Substitutions in a nanobody designed against a class I cytochrome c

The target was a class I cytochrome c from Pseudomonadota.

Target sequence: MTKGHRALLAAAAAAMLSLPGLAQAGCASGDFTAAQAATGQTLYDANCAACHMTNLSGGSGPALGGAKFKSYLEFTKITGAQLLAFIKSQMPYQAPGSLKSAEYDAIFAHILQQNGYPSGSTKLDAETASCIKMLPYPGKS

Starting nanobody (VHH) binder, numbered sequentially along the chain: QLQLVESGGGLVQAGGSMRLSCAASRNVFFYEVGWHRQAPGKQRELVAKILLEVIEYADSVKGRFTISRDNTKNTVYLQMNSLKVEDTAVYYCAARLYMFPKEYWGQGTQVTVSS

Computed backbone of the complex, before any changes:
């Protein structure tokens, strides 16, 4: 009986049959892959670190981690999808939108990983970014 | 890079209403956009600001002024109701991309409230 209930709960993804309203975030587990974050580190160092520092502490651009970043998230309530869209449209500051969409996805995965957000098996993209909850902030302030 | 142009100022009688517009040269949805004012002989003060879904007002204008944004027109508005003589000032629009130090300012528009 217990194994059947767990199997039914595992198949609850199939019982996530809802009328369109539960077409649901589709959020199964972690919102980016470790492989994306690793690619993102290389891209971040090449395209972002001159302004934001390799340790995300900020310089001529704002901090992308730590207490300042936490305060921004708490004040604005910005969602993961909104933050990714912001980065895609506004960064790099000197050449906004100049990277490929997948490159921005990887850079964002790197930023998320450095801030302690969990990775998993779901590849980050514009559609899955809606699953990313920036709050509560998981990193150290 | 970002240009801001205020309009809509002028002369209005006390108790009247006026709407200011701040037209931006590009989309400012992700900018902190604020209205500031400076009365003669006073320090410039924040009146209202908007960043994403967060709106703040100075205590002196709460309930009388409303900030809003139309992203299709790249424009931020300040609706001013129940105007008082002490609302007389030059009103400036300012914008800053989150946490970047550079602030962009318009040239200002005069609002004069007569008794």
């Amino acid at each position: 009986m217990t194994k059947g209930h767990r199997a039914l709960l595992a198949a609850a993804a199939a019982a996530m049959l809802s009328l369109p309203g539960l077409a649901q975030a589709g959020c199964a587990s972690g919102d980016f892959t470790a492989a994306q974050a690793a690619t993102g580190q290389t891209l971040y160092d090449a395209n972002c670190a001159a302004c934001h520092m390799t340790n995300l502490s900020g310089g001529s651009g704002p901090a992308l981690g730590g207490a300042k970043f936490k305060s921004y998230l708490e004040f604005t309530k910005i969602t993961g999808a909104q933050l990714l869209a912001f980065i895609k449209s506004q960064m790099p500051y000197q050449a906004p939108g100049s990277l490929k969409s997948a490159e921005y996805d990887a850079i964002f995965a790197h930023i998320l990983q450095q801030n302690g957000y969990p990775s998993g098996s779901t590849k980050l993209d514009a559609e899955t970014a809606s699953c990313i909850k920036m709050l509560p902030y998981p990193g150290k302030s | 890079q970002l240009q801001l142009v205020e309009s809509g100022g002028g002369l209005v009688q006390a108790g009247g209403s006026m709407r200011l517009s701040c037209a931006a040269s590009r989309n400012v949805f992700f900018y902190e956009v604020g209205w500031h004012r400076q009365a003669p002989g006073k320090q410039r003060e924040l009146v209202a600001k908007i960043l994403l879904e967060v709106i703040e007002y100075a205590d002196s204008v709460k309930g009388r002024f409303t900030i809003s944004r139309d992203n299709t027109k790249n424009t931020v508005y300040l609706q001013m109701n129940s105007l008082k003589v002490e609302d007389t000032a030059v009103y400036y629009c300012a914008a800053r991309l989150y946490m970047f130090p550079k602030e962009y300012w318009g040239q200002g528009t005069q609002v004069t409230v007569s008794s």

All structures and effects described here were computed predictions, and none was confirmed by experiment.

The first mutant, V54A+L97E, was, all told, predicted to bind the target more weakly than the starting design. It shortened binder Val54 in CDR2 and put a negative charge in place of the hydrophobic Leu97 in CDR3. Neither design could be placed reliably on the target, so no particular contact could account for the loss, and the two effects could not be separated. The starting design remained the running best.

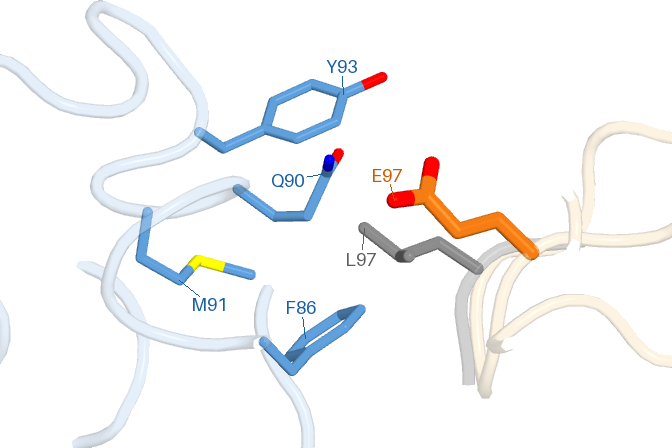
L97E is shown with target Phe86, Gln90, Met91 and Tyr93, with the old side chain in gray, the new one in orange and target residues in blue. Only one of the repeated predictions is pictured each time, with dashes for its possible hydrogen bonds; the text follows the consensus of the predictions, so the two can differ.

For the binder in complex with the target, V54P was modelled as an affinity-reducing change. Proline restricts the backbone and lacks an amide hydrogen, which may have suited this part of CDR2 poorly. The binding orientation was uncertain with either residue, however, and the substitution was not kept.

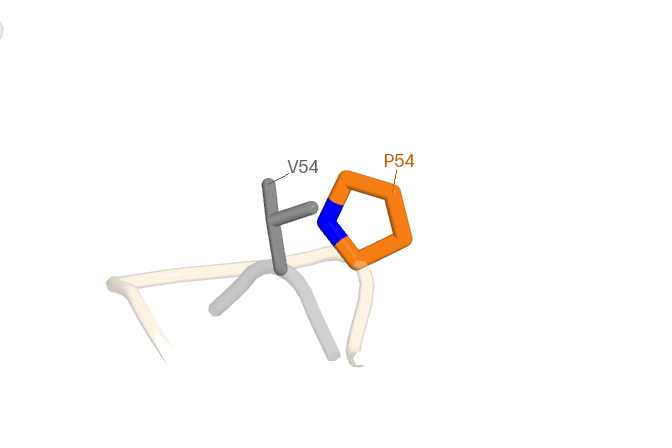
V54P is shown with the old binder laid onto the new pose and no target residue near enough to be drawn.

When Y104H was introduced into the running best, predicted binding was left essentially unchanged. The substitution exchanged a phenol for a smaller imidazole ring at the end of CDR3. No dependable pose emerged before or after, so the role of the position was unresolved, and binder Tyr104 stayed.

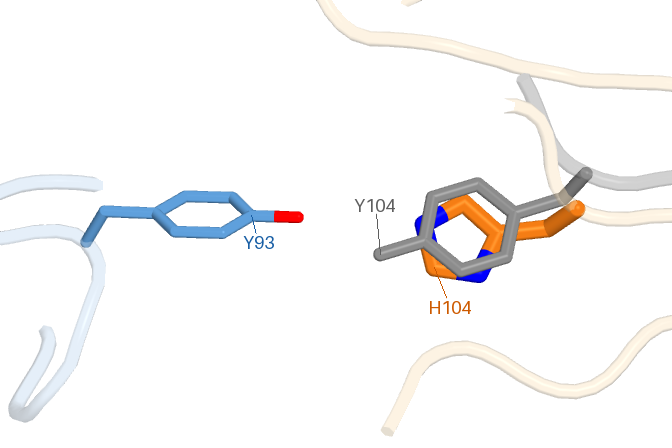
Y104H is shown with target Tyr93.

In comparison to the running best, the binder carrying F30Q+E56F showed a computed loss of affinity. An aromatic ring in CDR1 became a polar amide, while an acidic residue in CDR2 became aromatic. The complex remained too poorly defined to tie the loss to either site, and both substitutions were dropped.

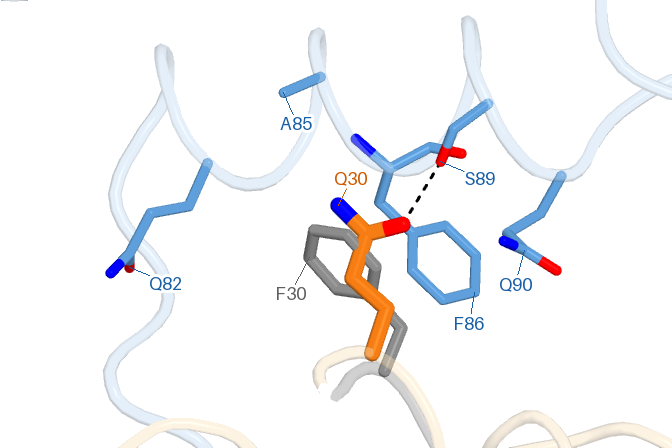
F30Q is shown with target Gln82, Ala85, Phe86, Ser89 and Gln90.

The next change was L97S, and the predicted verdict was that it destabilized binding. Like the earlier glutamate, serine made this CDR3 position polar. Both results were compatible with a need for a hydrophobic side chain, although there was no trustworthy pose to support that inference. Binder Leu97 was retained.

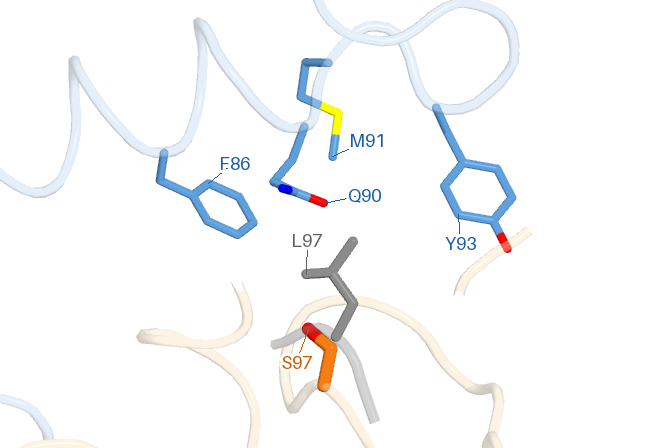
L97S is shown with target Phe86, Gln90, Met91 and Tyr93.

Overall, the F30L+L52I mutant was expected to bind about as well as the running best. Both substitutions, in CDR1 and CDR2 respectively, preserved hydrophobic character, and the placement of the binder stayed uncertain. Each may have been tolerated, or their effects may have cancelled. Neither was carried forward.

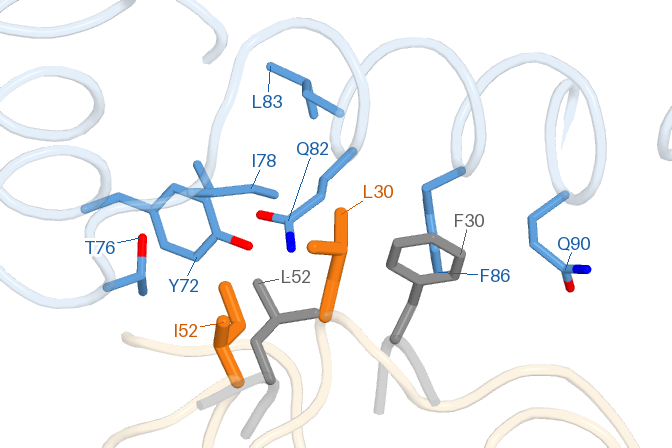
F30L+L52I is shown with target residues including Tyr72, Thr76, Ile78, Gln82 and Phe86.

In the modelled complex, F30M was an affinity-reducing change. Methionine kept this CDR1 position nonpolar but replaced a rigid ring with a flexible chain, which suggested that hydrophobicity alone was not what mattered there. No reliable contacts were available to explain the result, and the running best was unchanged.

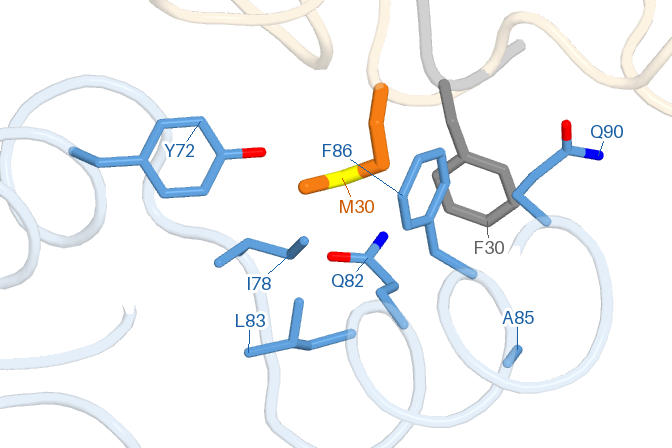
F30M is shown with target residues including Gln82, Leu83, Ala85 and Phe86.

When L52S+F100N was introduced, predicted binding to the target was weakened. Hydrophobic side chains in CDR2 and CDR3 both gave way to smaller polar ones. This plausibly left less nonpolar surface to bury, but neither design had a well-defined pose, and the pair was discarded.

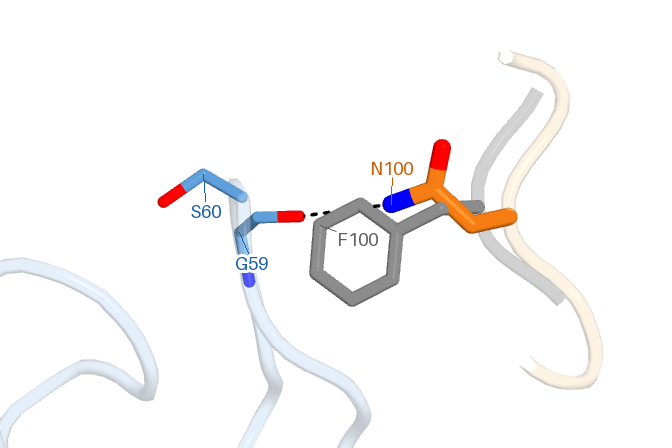
F100N is shown with target Gly59 and Ser60, with the old binder laid onto the new pose.

Compared with the running best, the binder carrying F100W showed a predicted gain in affinity. With phenylalanine at this CDR3 position the binder had no settled orientation, whereas with tryptophan it adopted one, and Trp100 lay against target His52, Gly61, Pro62, Met91 and Tyr93. Glycine and proline in a loop offer surfaces that suit a flat aromatic ring, and the larger indole probably spanned this patch better than a phenyl group could. This mutant became the running best.

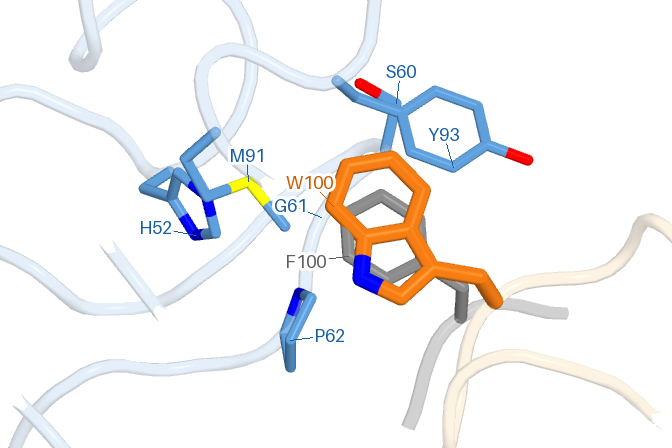
F100W is shown with target His52, Ser60, Gly61, Pro62, Met91 and Tyr93.

For F30G+M99G, the computed verdict was a large stabilization of binding. Binder Phe30 in CDR1 had rested on target Ala85 and Phe86, and Met99 in CDR3 on target Pro62, while the glycines only grazed Phe86 and Pro62, respectively. The new contacts appeared elsewhere in CDR1: binder Phe29 settled against target Gln82 and Ala85, and binder Asn27 gained a backbone hydrogen bond to target Gln90. Removing bulk, or allowing backbone conformations open to glycine, may have let neighboring residues fit the target helix more closely. Neither substitution was tested alone, and both entered the running best.

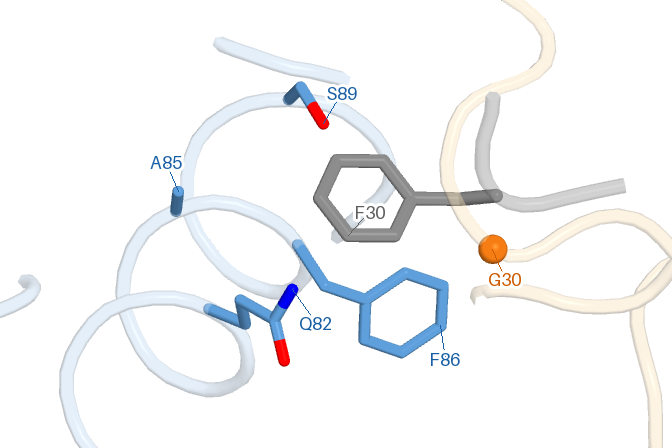
F30G is shown with target Gln82, Ala85, Phe86 and Ser89.

Taken as a whole, the V28I+Y31W mutant was predicted to bind the target more strongly. Binder position 28 in CDR1 made only marginal contact with target Gln90, whether as valine or isoleucine. Nearby, Tyr31 had lain against Gln90, and Trp31 preserved that packing while adding a hydrogen bond to it. An indole offers both a broad face and an NH donor, a useful combination beside glutamine. The contacts pointed to Trp31 as the likelier contributor, although its effect was not isolated. Both substitutions were carried forward.

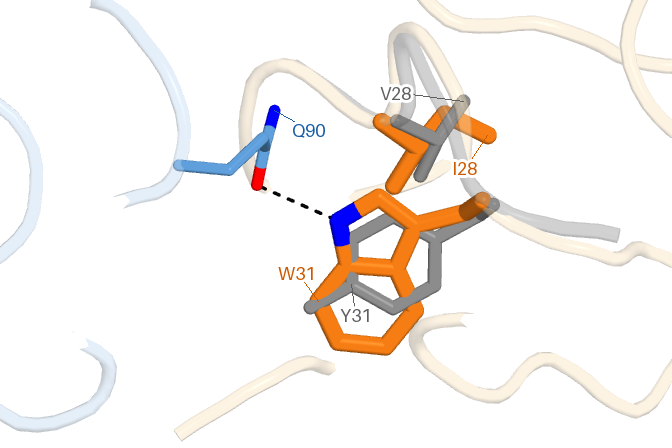
V28I+Y31W is shown with target Gln90.

For the binder on its target, N27F+F29L was modelled as a strongly affinity-reducing change. Within CDR1, Phe27 kept the backbone hydrogen bond that Asn27 had made to target Gln90 and added packing against target Ser89. Binder Phe29, however, had by now been contacting target Gln82, Ala85 and Phe86 and making its own backbone hydrogen bond to Gln90, and Leu29 retained only the Gln82 contact. The smaller side chain apparently covered the helix less well, though a penalty from Phe27 could not be excluded. The mutant was set aside.

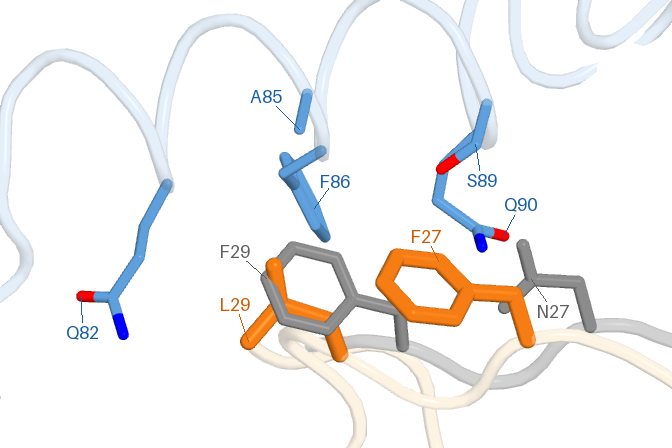
N27F+F29L is shown with target Gln82, Ala85, Phe86, Ser89 and Gln90.

Introducing F29L+L52V into the running best weakened predicted binding. This time binder Leu29 kept the contacts with target Ala85 and Phe86 but lost Gln82 and, again, the backbone hydrogen bond to Gln90. In CDR2, Val52 met target Thr76 and Ile78, as Leu52 had. In both mutants containing it, Leu29 thus reached only part of the surface covered by phenylalanine, which made it a plausible shared cause of the losses. Neither substitution was kept.

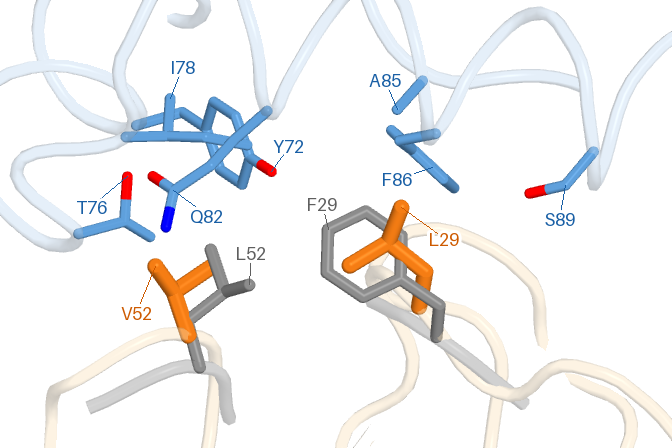
F29L+L52V is shown with target residues including Thr76, Ile78, Gln82, Ala85 and Phe86.

Relative to the running best, the binder carrying W31Y+W100F showed a large loss of computed affinity. These substitutions restored the starting residues in CDR1 and CDR3. Binder Tyr31 still leaned on target Gln90 but lacked the hydrogen bond. Binder Phe100 retained target Gly61, Pro62, Met91 and Tyr93 but not Cys51 and Ser60, which Trp100 reached in the running best. Packing between binder Leu51 and target Phe75 also disappeared, so the disturbance extended to CDR2. The result agreed with the earlier gains without showing how much each tryptophan contributed, and both tryptophans stayed.

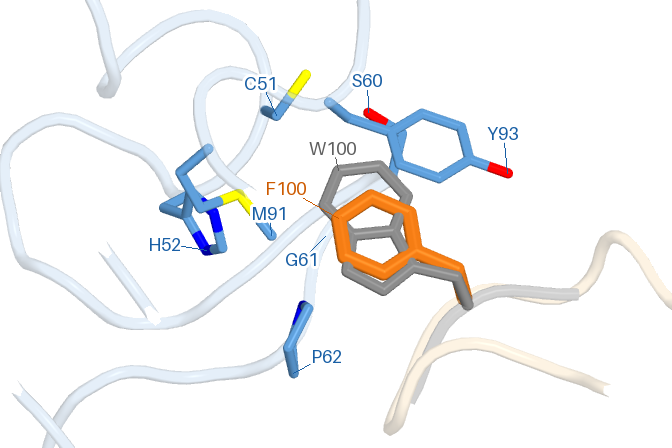
W100F is shown with target residues including Cys51, Ser60, Gly61, Pro62, Met91 and Tyr93.

The CDR3 change L97H+P101S was classed by the prediction as destabilizing for binding. Binder His97 met the same target residues as Leu97, namely Phe86, Gln90 and Tyr93. Binder Pro101 had only brushed target Ser60, and Ser101 made no consistent contact, so the contacts explained little. A polar imidazole may have suited the largely aromatic site less well, in keeping with the earlier serine and glutamate mutants at position 97. Losing proline may also have loosened the loop beside Trp100. The pair was not adopted.

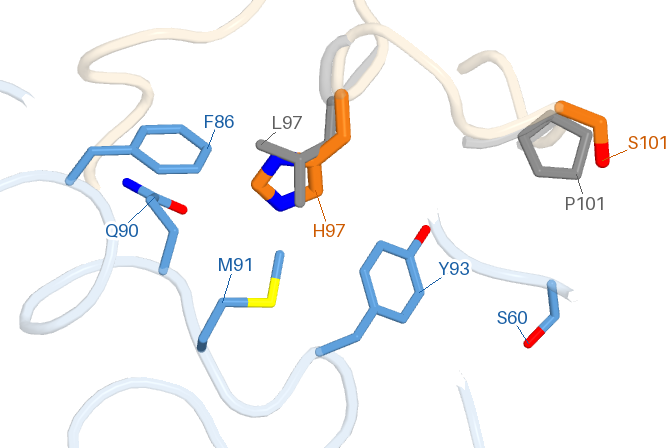
L97H+P101S is shown with target Ser60, Phe86, Gln90, Met91 and Tyr93.

All told, the I28S+F29N mutant was expected to bind the target more weakly. In CDR1, Ser28 stayed at the fringe of target Gln90, as Ile28 had. Binder Asn29 only skimmed target Phe86 and Gln90, giving up the packing of Phe29 against Gln82, Ala85 and Phe86 along with its backbone hydrogen bond. A small polar amide probably could not replace the ring on this partly hydrophobic helical face, although position 29 was never changed alone. The running best was retained.

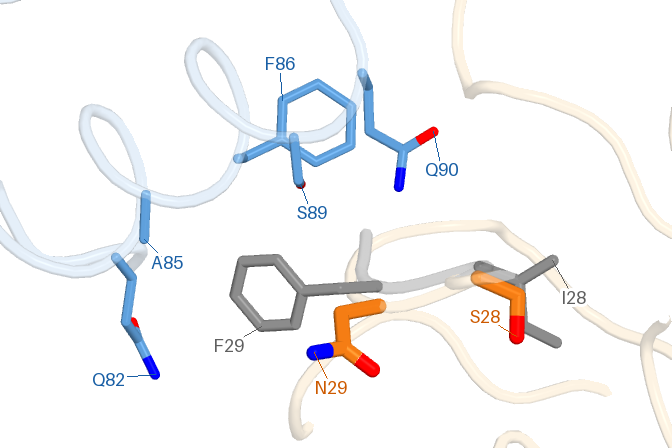
I28S+F29N is shown with target Gln82, Ala85, Phe86, Ser89 and Gln90.

The best design overall carried V28I+F30G+Y31W+M99G+F100W. It was predicted to bind far more strongly than the starting design, and its interface was modelled with confidence.

Final sequence: QLQLVESGGGLVQAGGSMRLSCAASRNIFGWEVGWHRQAPGKQRELVAKILLEVIEYADSVKGRFTISRDNTKNTVYLQMNSLKVEDTAVYYCAARLYGWPKEYWGQGTQVTVSS

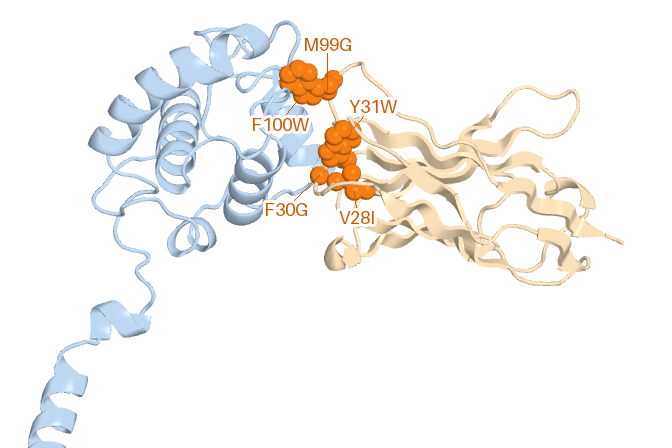
The whole final complex is shown with the target in pale blue, the binder in pale orange and the side chains that differ from the start as orange spheres.

Against this target, the predictions favored large aromatic side chains at binder positions 100, 29 and 31. The clearest case was Trp100, which covered target Cys51, the Ser60 to Pro62 loop, Met91 and Tyr93. Binder Phe29 lay along target Gln82, Ala85 and Phe86, and Trp31 against target Gln90. That glutamine was the polar center of the interface, forming hydrogen bonds with binder Arg26 and Trp31 and backbone hydrogen bonds with Asn27 and Phe29. A hydrophobic leucine was preferred at binder position 97, among target Phe86, Gln90 and Tyr93. Binder Leu51, Leu52 and Val54 supplied further nonpolar packing across target Phe75, Thr76 and Ile78, and binder Tyr98 met target Tyr72, although the needs of these positions were tested little or not at all.

The predictions disfavored polar residues at binder position 97, proline at 54, methionine at 30, and combinations that shrank the aromatic side chains at 29, 31 or 100. They did not reward bulk everywhere, since glycines introduced together at 30 and 99 gave a large predicted gain despite touching the target less. The favored arrangement was one of broad aromatic anchors with very small residues beside them, which probably left the anchors room to fit.